User: The target is an EthD domain-containing protein from Rhizorhabdus.

Target sequence: MAYKMVTLLRKRDDLSLEQFRRDYEGRHALLGRRVLQGRAIRYERRYIEPFAPDATGSADHHVLLEVWYADKAACEGAMAWLTSDAVAQEIAEDEELIFDRSATRFYVVADEIETPGIADPA

Starting minibinder: DDAEELEEQKRRAILLVRLLNLFGRPSPEKRAARKRIEARIEEAVDGGEEFDLEADPDYQRLLSSMSPDNLEQYESFYDHFYGDDDDR

A model of the two together, with the target as the first chain:
């Protein structure tokens, strides 16, 4: 069973959405691919916007990041690699260029329930 | 055996220290503190002893510098990866 992490990421206030997307896909995602290659089984960025742009309560996040691992041990090994002296500083410095890291929220997907046939005609 | 158990404890303690790197702005001071903690973990385990990470003064300083929200997330990582297996 795949082990999935979800991360909510907020862009820096001093970047436009266009600049943020350009920098993320043109630079940070390439770094992400390099450091996750062979450790994750899937790596996706979903760019999100508030459905109600005047919503209150919590700070907006601009990306829902999804990373799948083969199992919990693979995730643990990838986290150990990503935080190691070999790569951690490069990752953190690159993140500081585009993210407000104080807003980052990390989740493990505890369970994922599928509804087969929901698209079928009634 | 005891040696395998100590190696596992070392691996987990080092990961916990390194996970601190997910939070806050990087600094040479934070990196130096983490490296000192890692060195002390290595020394204890090489000497056949368990390491008490919670008692380490550098570790406590790094935790005390975190916002409440970051600390809560960090502690959830600990619970998630290294939480008690005897919840059965």
């Amino acid at each position: 069973m795949a082990y999935k992490m979800v991360t909510l990421l907020r862009k820096r206030d001093d970047l436009s959405l266009e600049q943020f997307r350009r920098d993320y896909e043109g630079r940070h995602a390439l770094l992400g691919r390099r450091v996750l290659q062979g450790r994750a089984i899937r790596y996706e960025r979903r760019y999100i916007e508030p459905f109600a742009p005047d919503a209150t309560g919590s700070a907006d996040h601009h990306v829902l990041l999804e990373v799948w691992y083969a199992d919990k041990a693979a995730c643990e090994g990838a986290m150990a690699w990503l935080t190691s002296d070999a790569v951690a500083q490069e990752i953190a410095e690159d993140e500081e260029l585009i993210f407000d890291r104080s807003a980052t929220r990390f989740y493990v997907v505890a369970d994922e329930i599928e509804t087969p046939g929901i698209a079928d005609p009634a | 055996d005891d040696a395998e158990e100590l190696e596992e404890q070392k691996r987990r303690a080092i990961l916990l220290v390194r996970l601190l790197n997910l939070f806050g702005r990087p600094s040479p001071e934070k990196r130096a503190a983490r490296k000192r903690i890692e060195a002390r973990i290595e020394e204890a385990v090489d000497g056949g002893e368990e390491f008490d990470l919670e008692a380490d003064p550098d570790y406590q300083r790094l935790l005390s510098s975190m916002s409440p929200d970051n600390l809560e997330q960090y502690e959830s990582f600990y619970d998630h990866f290294y939480g008690d297996d005897d919840d059965r």

All structures and binding changes here are computed predictions, unconfirmed by measurement.

Binder Leu15 rests on target Ala80, while binder Leu22 contacts target Met79, Thr83 and Phe106 and hydrogen-bonds through its backbone to target Arg101. If L15I+L22E were the only difference, would binding remain the same?

Expert: No, it is predicted to decrease. No reliable bound pose emerges, so new contacts are unknown. A charge beside the target's nonpolar Met79 and Phe106 is plausibly costly, though L15I may contribute.

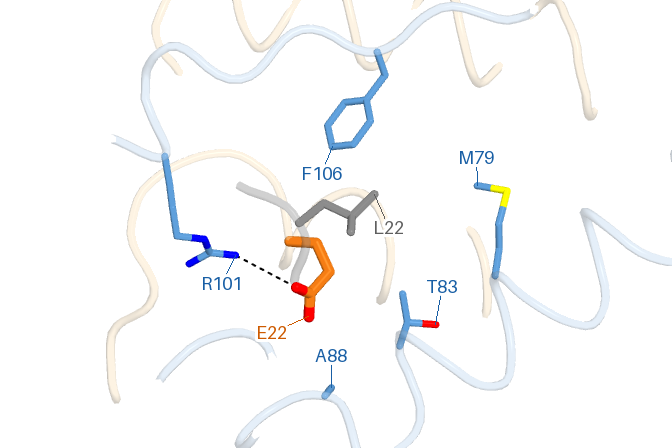
L22E with target Met79, Thr83, Arg101 and Phe106, showing the old side chain in gray, the new in orange and target residues in blue. Dashes in these pictures mark polar contacts in a single prediction; a bond that most other predictions lack is treated as absent in the text.

User: Binder Asn21 touches target Ala88, and its backbone bonds to target Arg101. Binder His80 hydrogen-bonds to target Tyr3 and Lys72 and touches Val108. Is N21I+H80S neutral?

Expert: No, it is predicted to be detrimental. The mutant cannot be placed with confidence. Serine may be too short to replace histidine, and isoleucine may suit position 21 poorly.

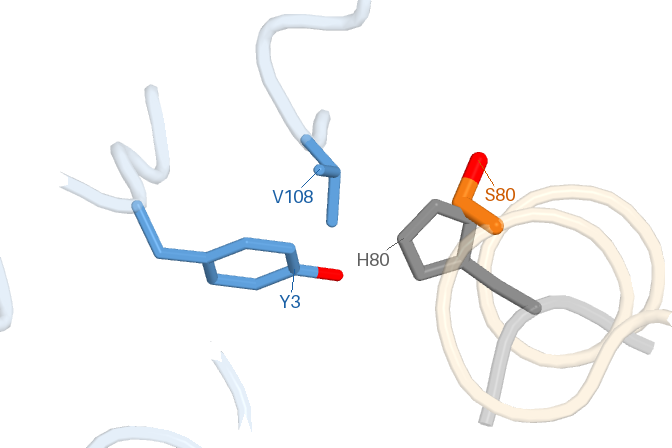
H80S with target Tyr3 and Val108.

User: Binder Arg18 lies against target Thr83 and Ser84, a helical turn from binder Leu15 on target Ala80. What would you expect from L15W+R18Y?

Expert: Expect much weaker binding, so the starting design remains the reference. There is no dependable pose, but two bulky rings might crowd the target helix.

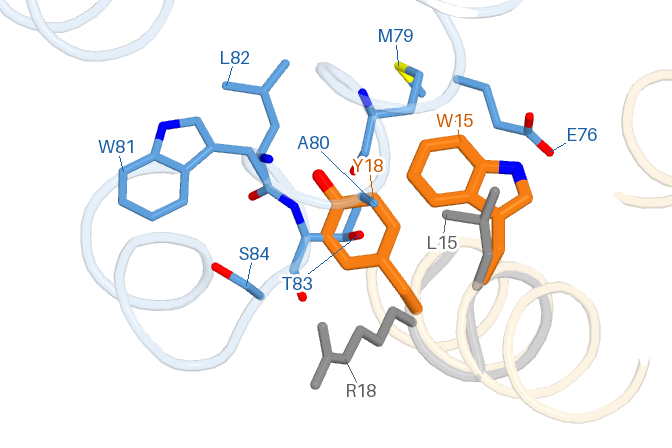
L15W+R18Y laid onto the reference pose, with target Ala80, Thr83 and Ser84.

User: Binder Phe77, in helix 4, contacts target Met5, Met79 and Phe106. Does F77M enhance binding?

Expert: Yes, it enhances predicted binding and becomes the reference. Met77 keeps only target Phe106, while binder Asn21 gains contact with target Thr83. A flexible, still hydrophobic side chain may let the binder settle better than a rigid ring does.

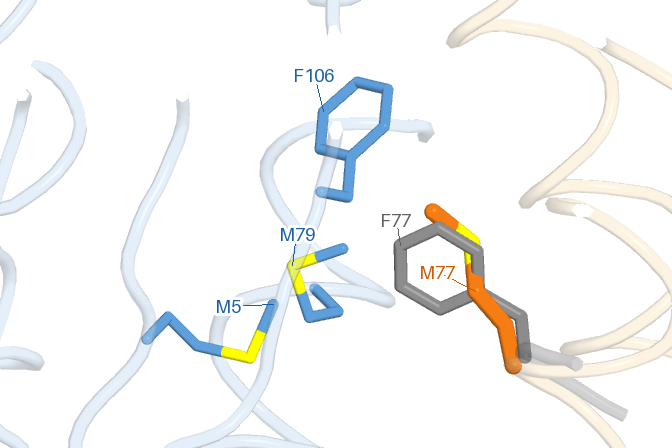
F77M with target Met5, Met79 and Phe106.

User: Binder Lys35 touches target Asp85. Binder Gln73 hydrogen-bonds to the backbone of target Thr104 and Phe106 and leans on Arg105. Is K35E+Q73T an upgrade?

Expert: No, a predicted downgrade. Glu35 has no lasting partner, and Thr73 merely touches target Phe106. Binder Arg31 gains a bond to target Gln89, but binder Arg18 leaves target Ser84. Threonine probably cannot reach the backbone groups, and target Asp85 may repel the glutamate.

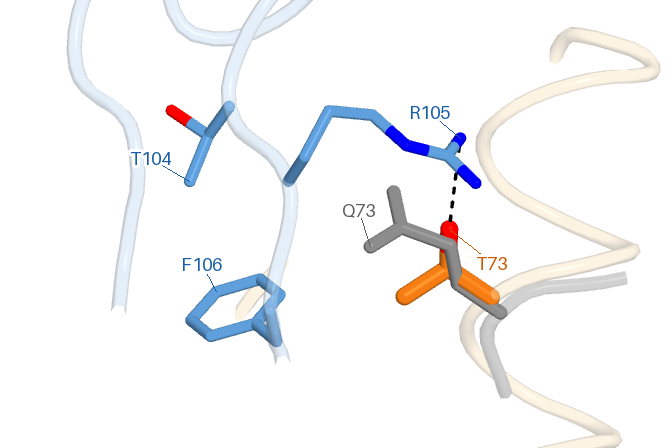
Q73T with target Thr104, Arg105 and Phe106.

User: Binder Leu22 now sits against target Thr83 and Phe106, and binder Phe81 against target Glu76. Would binding stay the same with L22S+F81L?

Expert: No, modelled binding decreases. Ser22 keeps its backbone bond to target Arg101 but loses the packing, while Leu81 still meets target Glu76. New salt bridges, binder Arg34 to target Asp85 and binder Asp69 to target Arg105, do not compensate. Like L22E, this suggests that position 22 needs hydrophobic bulk.

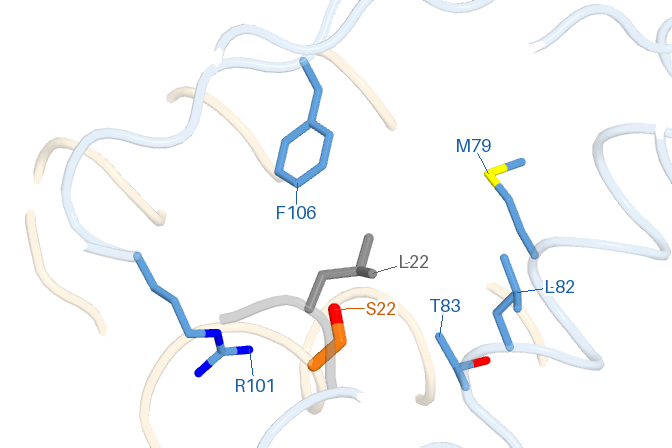
L22S with target Met79, Thr83, Arg101 and Phe106.

User: In the binder's loop after helix 1, Arg25 forms a salt bridge with target Glu96, and Pro26 touches target Ala92. Is R25K+P26Q neutral?

Expert: No, it is predicted to be beneficial, and both mutations carry forward. Lys25 only grazes target Glu96, and Gln26 brushes target Glu96 and Arg101. Binder Arg31 engages target Gln89, while binder Asn21 leaves target Thr83 and Ala88. These contacts do not clearly explain the gain, though removing proline may relax the loop.

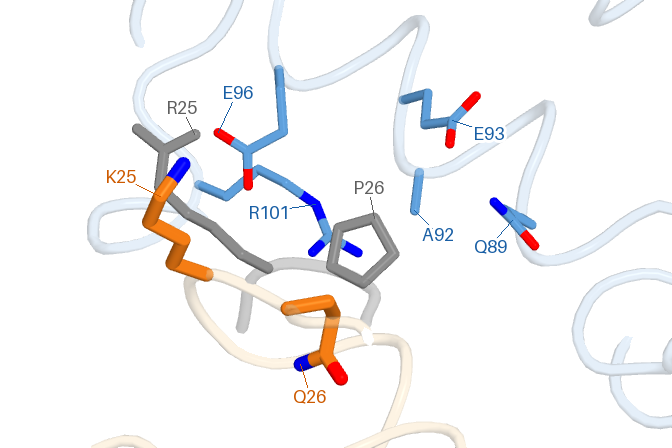
R25K+P26Q with target Ala92, Glu96 and Arg101.

User: Binder Asn21 retains its backbone bond to target Arg101, and the binder's own Asp85 pairs with target Lys72. What would you expect from N21G+D85E?

Expert: Expect weaker binding. Gly21 keeps the backbone bond, but binder Glu85 loses the salt bridge. That loss could matter, as could glycine loosening the end of helix 1.

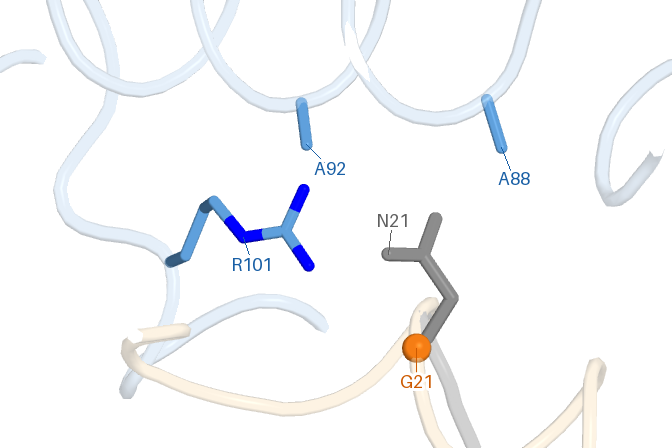
N21G with target Ala88, Ala92 and Arg101.

User: Binder Arg31, in helix 2, lies against target Gln89 and hydrogen-bonds to it, while binder Asn21 bonds to target Arg101. Does N21I+R31K enhance binding?

Expert: No, it greatly reduces predicted binding. Ile21 has no stable contact, and Lys31 scarcely reaches target Gln89. The bonds from binder Gly24 to target Arg101 and binder Gln73 to target Thr104 also disappear. Branched isoleucine may disturb the turn into the loop, although neither mutant containing it isolates its effect.

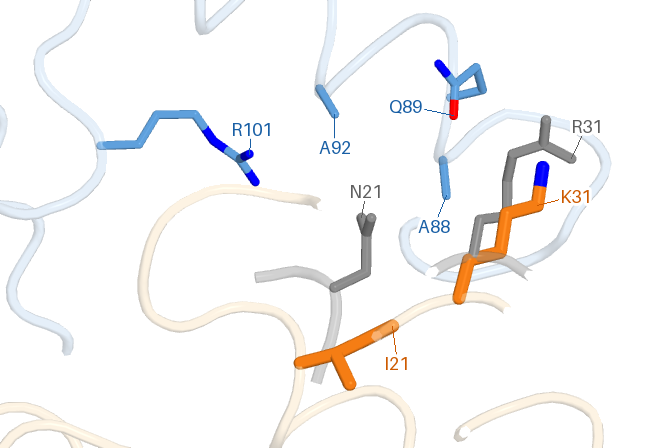
N21I+R31K with target Ala88, Gln89, Ala92 and Arg101.

User: Binder Arg18 contacts target Thr83 and Ser84, and the binder's terminal Arg88 sits near the similarly charged target Lys72. Is R18S+R88W an upgrade?

Expert: No, a large predicted downgrade. Ser18 hardly meets target Thr83, and Trp88 finds no steady partner. Binder Arg31 trades packing against target Gln89 for a salt bridge with target Asp85. Lost packing at position 18 may outweigh any relief from repulsion.

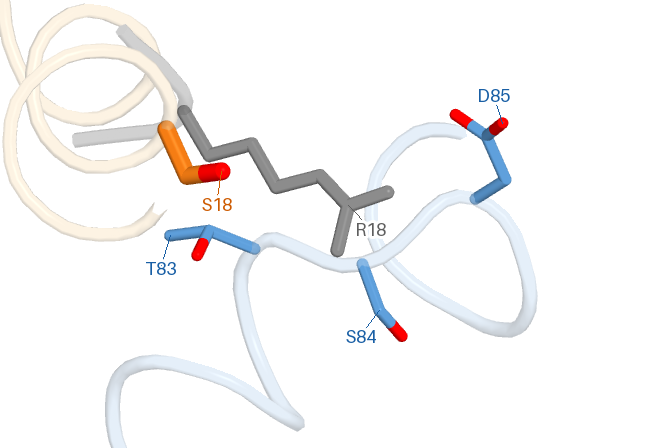
R18S with target Thr83, Ser84 and Asp85.

User: Binder Ser65, in helix 3, has no regular contact with the target. If S65M were the only difference, would binding remain the same?

Expert: No, computed binding decreases. Met65 also lacks a target partner, so contacts do not explain this. An effect on the binder's own fold is possible.

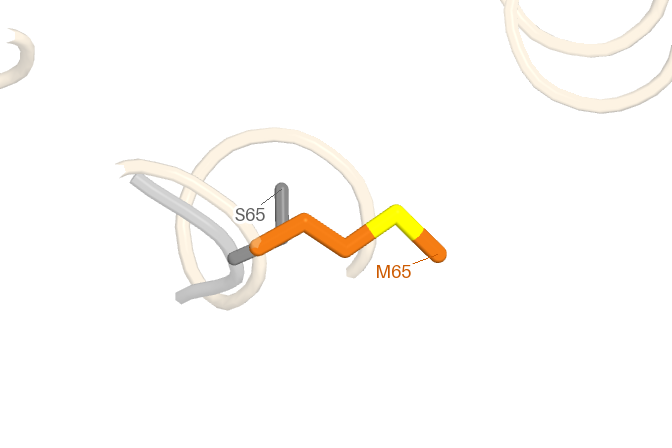
S65M, with no target residue close enough to draw.

User: Binder Glu38, in helix 2, lies near the likewise negative target Asp85, and binder Arg18 rests on target Thr83 and Ser84. Is R18N+E38R neutral?

Expert: No, it is predicted to be beneficial and becomes the reference. Asn18 holds on to target Thr83, and Arg38 forms a salt bridge with target Asp85. Binder Asn21 bonds to the backbone of target Ala88, and binder Arg31 swaps its hydrogen bond to target Gln89 for a salt bridge with target Glu93. Turning repulsion into attraction is a likely explanation, but the credit belongs to the pair.

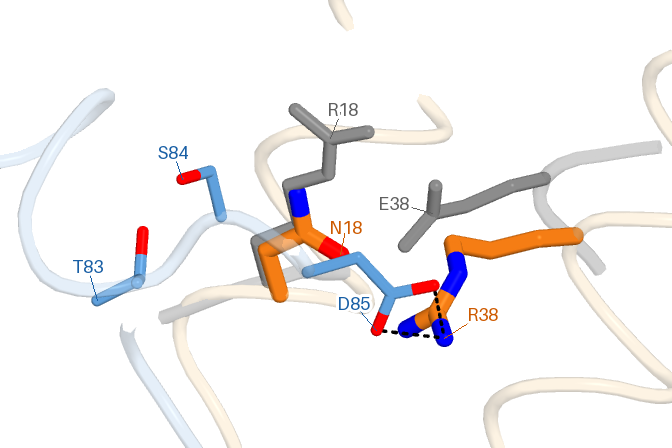
R18N+E38R with target Thr83, Ser84 and Asp85.

User: Binder Gln26 makes a backbone hydrogen bond to target Glu96, and binder Gln73 holds the target strand from Thr104 to Phe106. What would you expect from Q26M+Q73L?

Expert: Expect far weaker binding. No trustworthy pose is found. Leucine's side chain cannot hydrogen-bond to the strand, so this and Q73T both suggest that glutamine's reach and amide matter, though Q26M may share the blame.

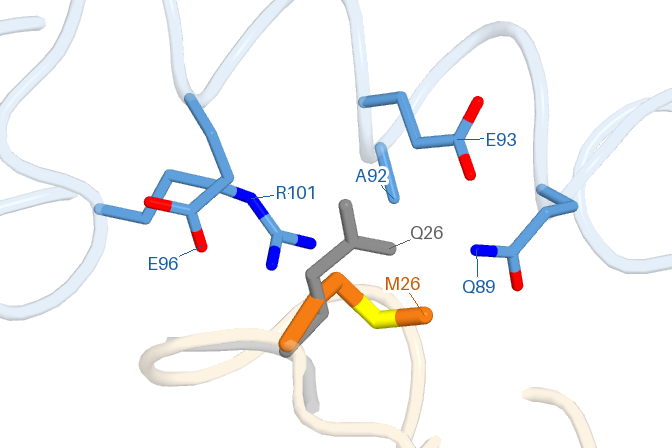
Q26M with target Ala92, Glu93, Glu96 and Arg101.

User: Binder Leu16 has no persistent target contact. Binder Asn21 touches target Ala88 and hydrogen-bonds to both it and target Arg101. Does L16G+N21S enhance binding?

Expert: Yes, predicted binding improves, making this the reference. Gly16 has no target partner, and Ser21 keeps only the backbone bond to target Arg101. Binder Arg31, Met77 and Tyr82 lose contacts with target Glu93, Met79 and Glu76, respectively. The contacts leave this gain unexplained.

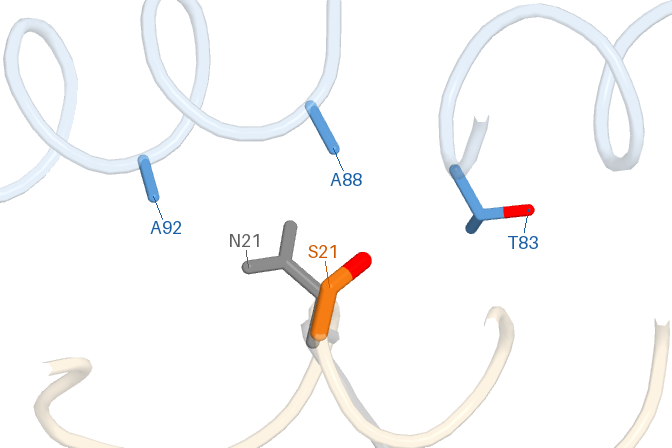
N21S with target Thr83, Ala88 and Ala92.

User: Binder Asp2 and Arg12, in helix 1, do not consistently touch the target. Is D2A+R12K an upgrade?

Expert: No, more of a predicted sidegrade, so the reference stays. Ala2 and Lys12 also lie outside the interface, which probably explains the small effect.

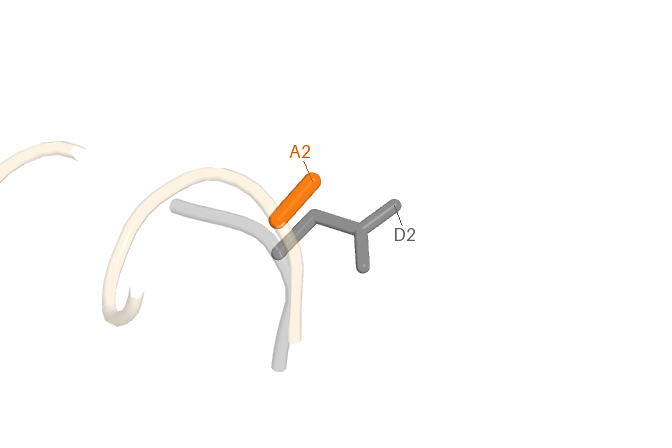
D2A, with no target residue near enough to show.

User: Binder Gly24, in the loop, bonds through its backbone to target Arg101, while binder Ser65 has no target partner. Would binding stay the same with G24L+S65M?

Expert: No, it is predicted to decrease. Leu24 keeps the bond, Met65 stays off the target, and binder Met77 regains target Met79. Since S65M is unfavorable alone, the loss cannot be pinned on G24L.

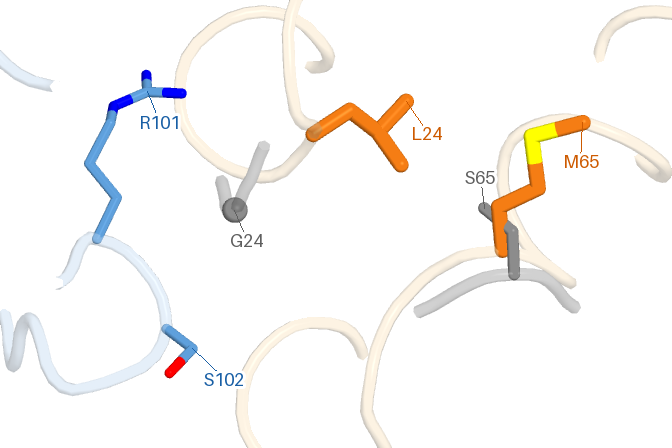
G24L+S65M with target Arg101 and Ser102.

User: Binder Asn18 touches target Thr83, and binder Gly24 bonds to target Arg101. Is N18L+G24R neutral?

Expert: No, it is predicted to be strongly detrimental. Both contacts survive, so they offer no explanation. The loop may need glycine's backbone freedom, or binder Arg24 may repel target Arg101, and N18L could also contribute.

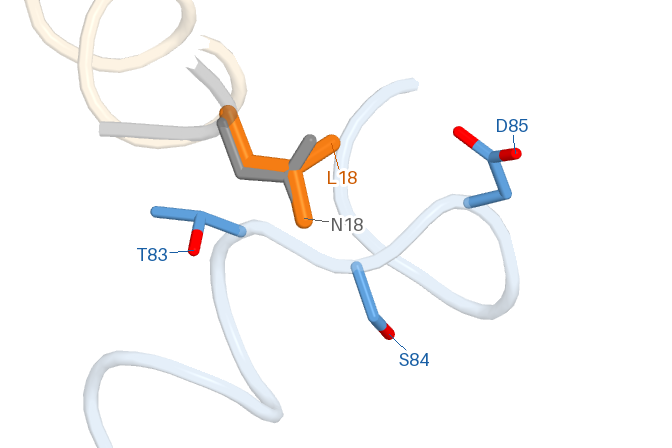
N18L with target Thr83, Ser84 and Asp85.

User: Which design comes out best?

Expert: The one carrying L16G+R18N+N21S+R25K+P26Q+E38R+F77M, which is predicted to bind far better than the start and has a confidently modelled interface.

Its sequence: DDAEELEEQKRRAILGVNLLSLFGKQSPEKRAARKRIRARIEEAVDGGEEFDLEADPDYQRLLSSMSPDNLEQYESMYDHFYGDDDDR

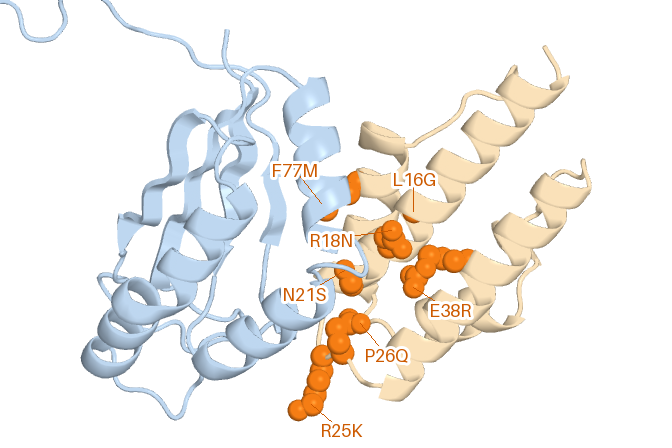
The final complex, with the target pale blue, the binder pale orange and side chains that differ from the start as orange spheres.

User: What does this target want from a binder?

Expert: The predictions favor hydrophobic cover for target Phe106, supplied by binder Leu22, Phe23 and Met77. Methionine over phenylalanine at 77 is the only gain traced to a single mutation. Binder Phe81 lies across the patch around target Tyr3, Met5, Cys75 and Met79, and binder Leu15 covers target Ala80.

Around that core, they favor well-placed polar groups: binder Gln73 for the backbone of target Thr104 and Phe106, binder His80 for target Tyr3, and binder Asp69 opposite target Arg105. Long, positive side chains suit helix 2, with binder Arg38 facing target Asp85 and binder Arg31 against target Gln89. Binder Asn18 meets target Thr83, while the small binder residues Ser21 and Gly24 offer their backbones to target Arg101.

The predictions disfavor polar residues at binder position 22, isoleucine at 21, bulky rings at 15 and 18 together, acids near target Asp85, and replacing binder Gln73, His80 or Gly24. These warnings are inferred from paired mutations. Methionine at 65 is disfavored on its own, so even positions outside the interface need care.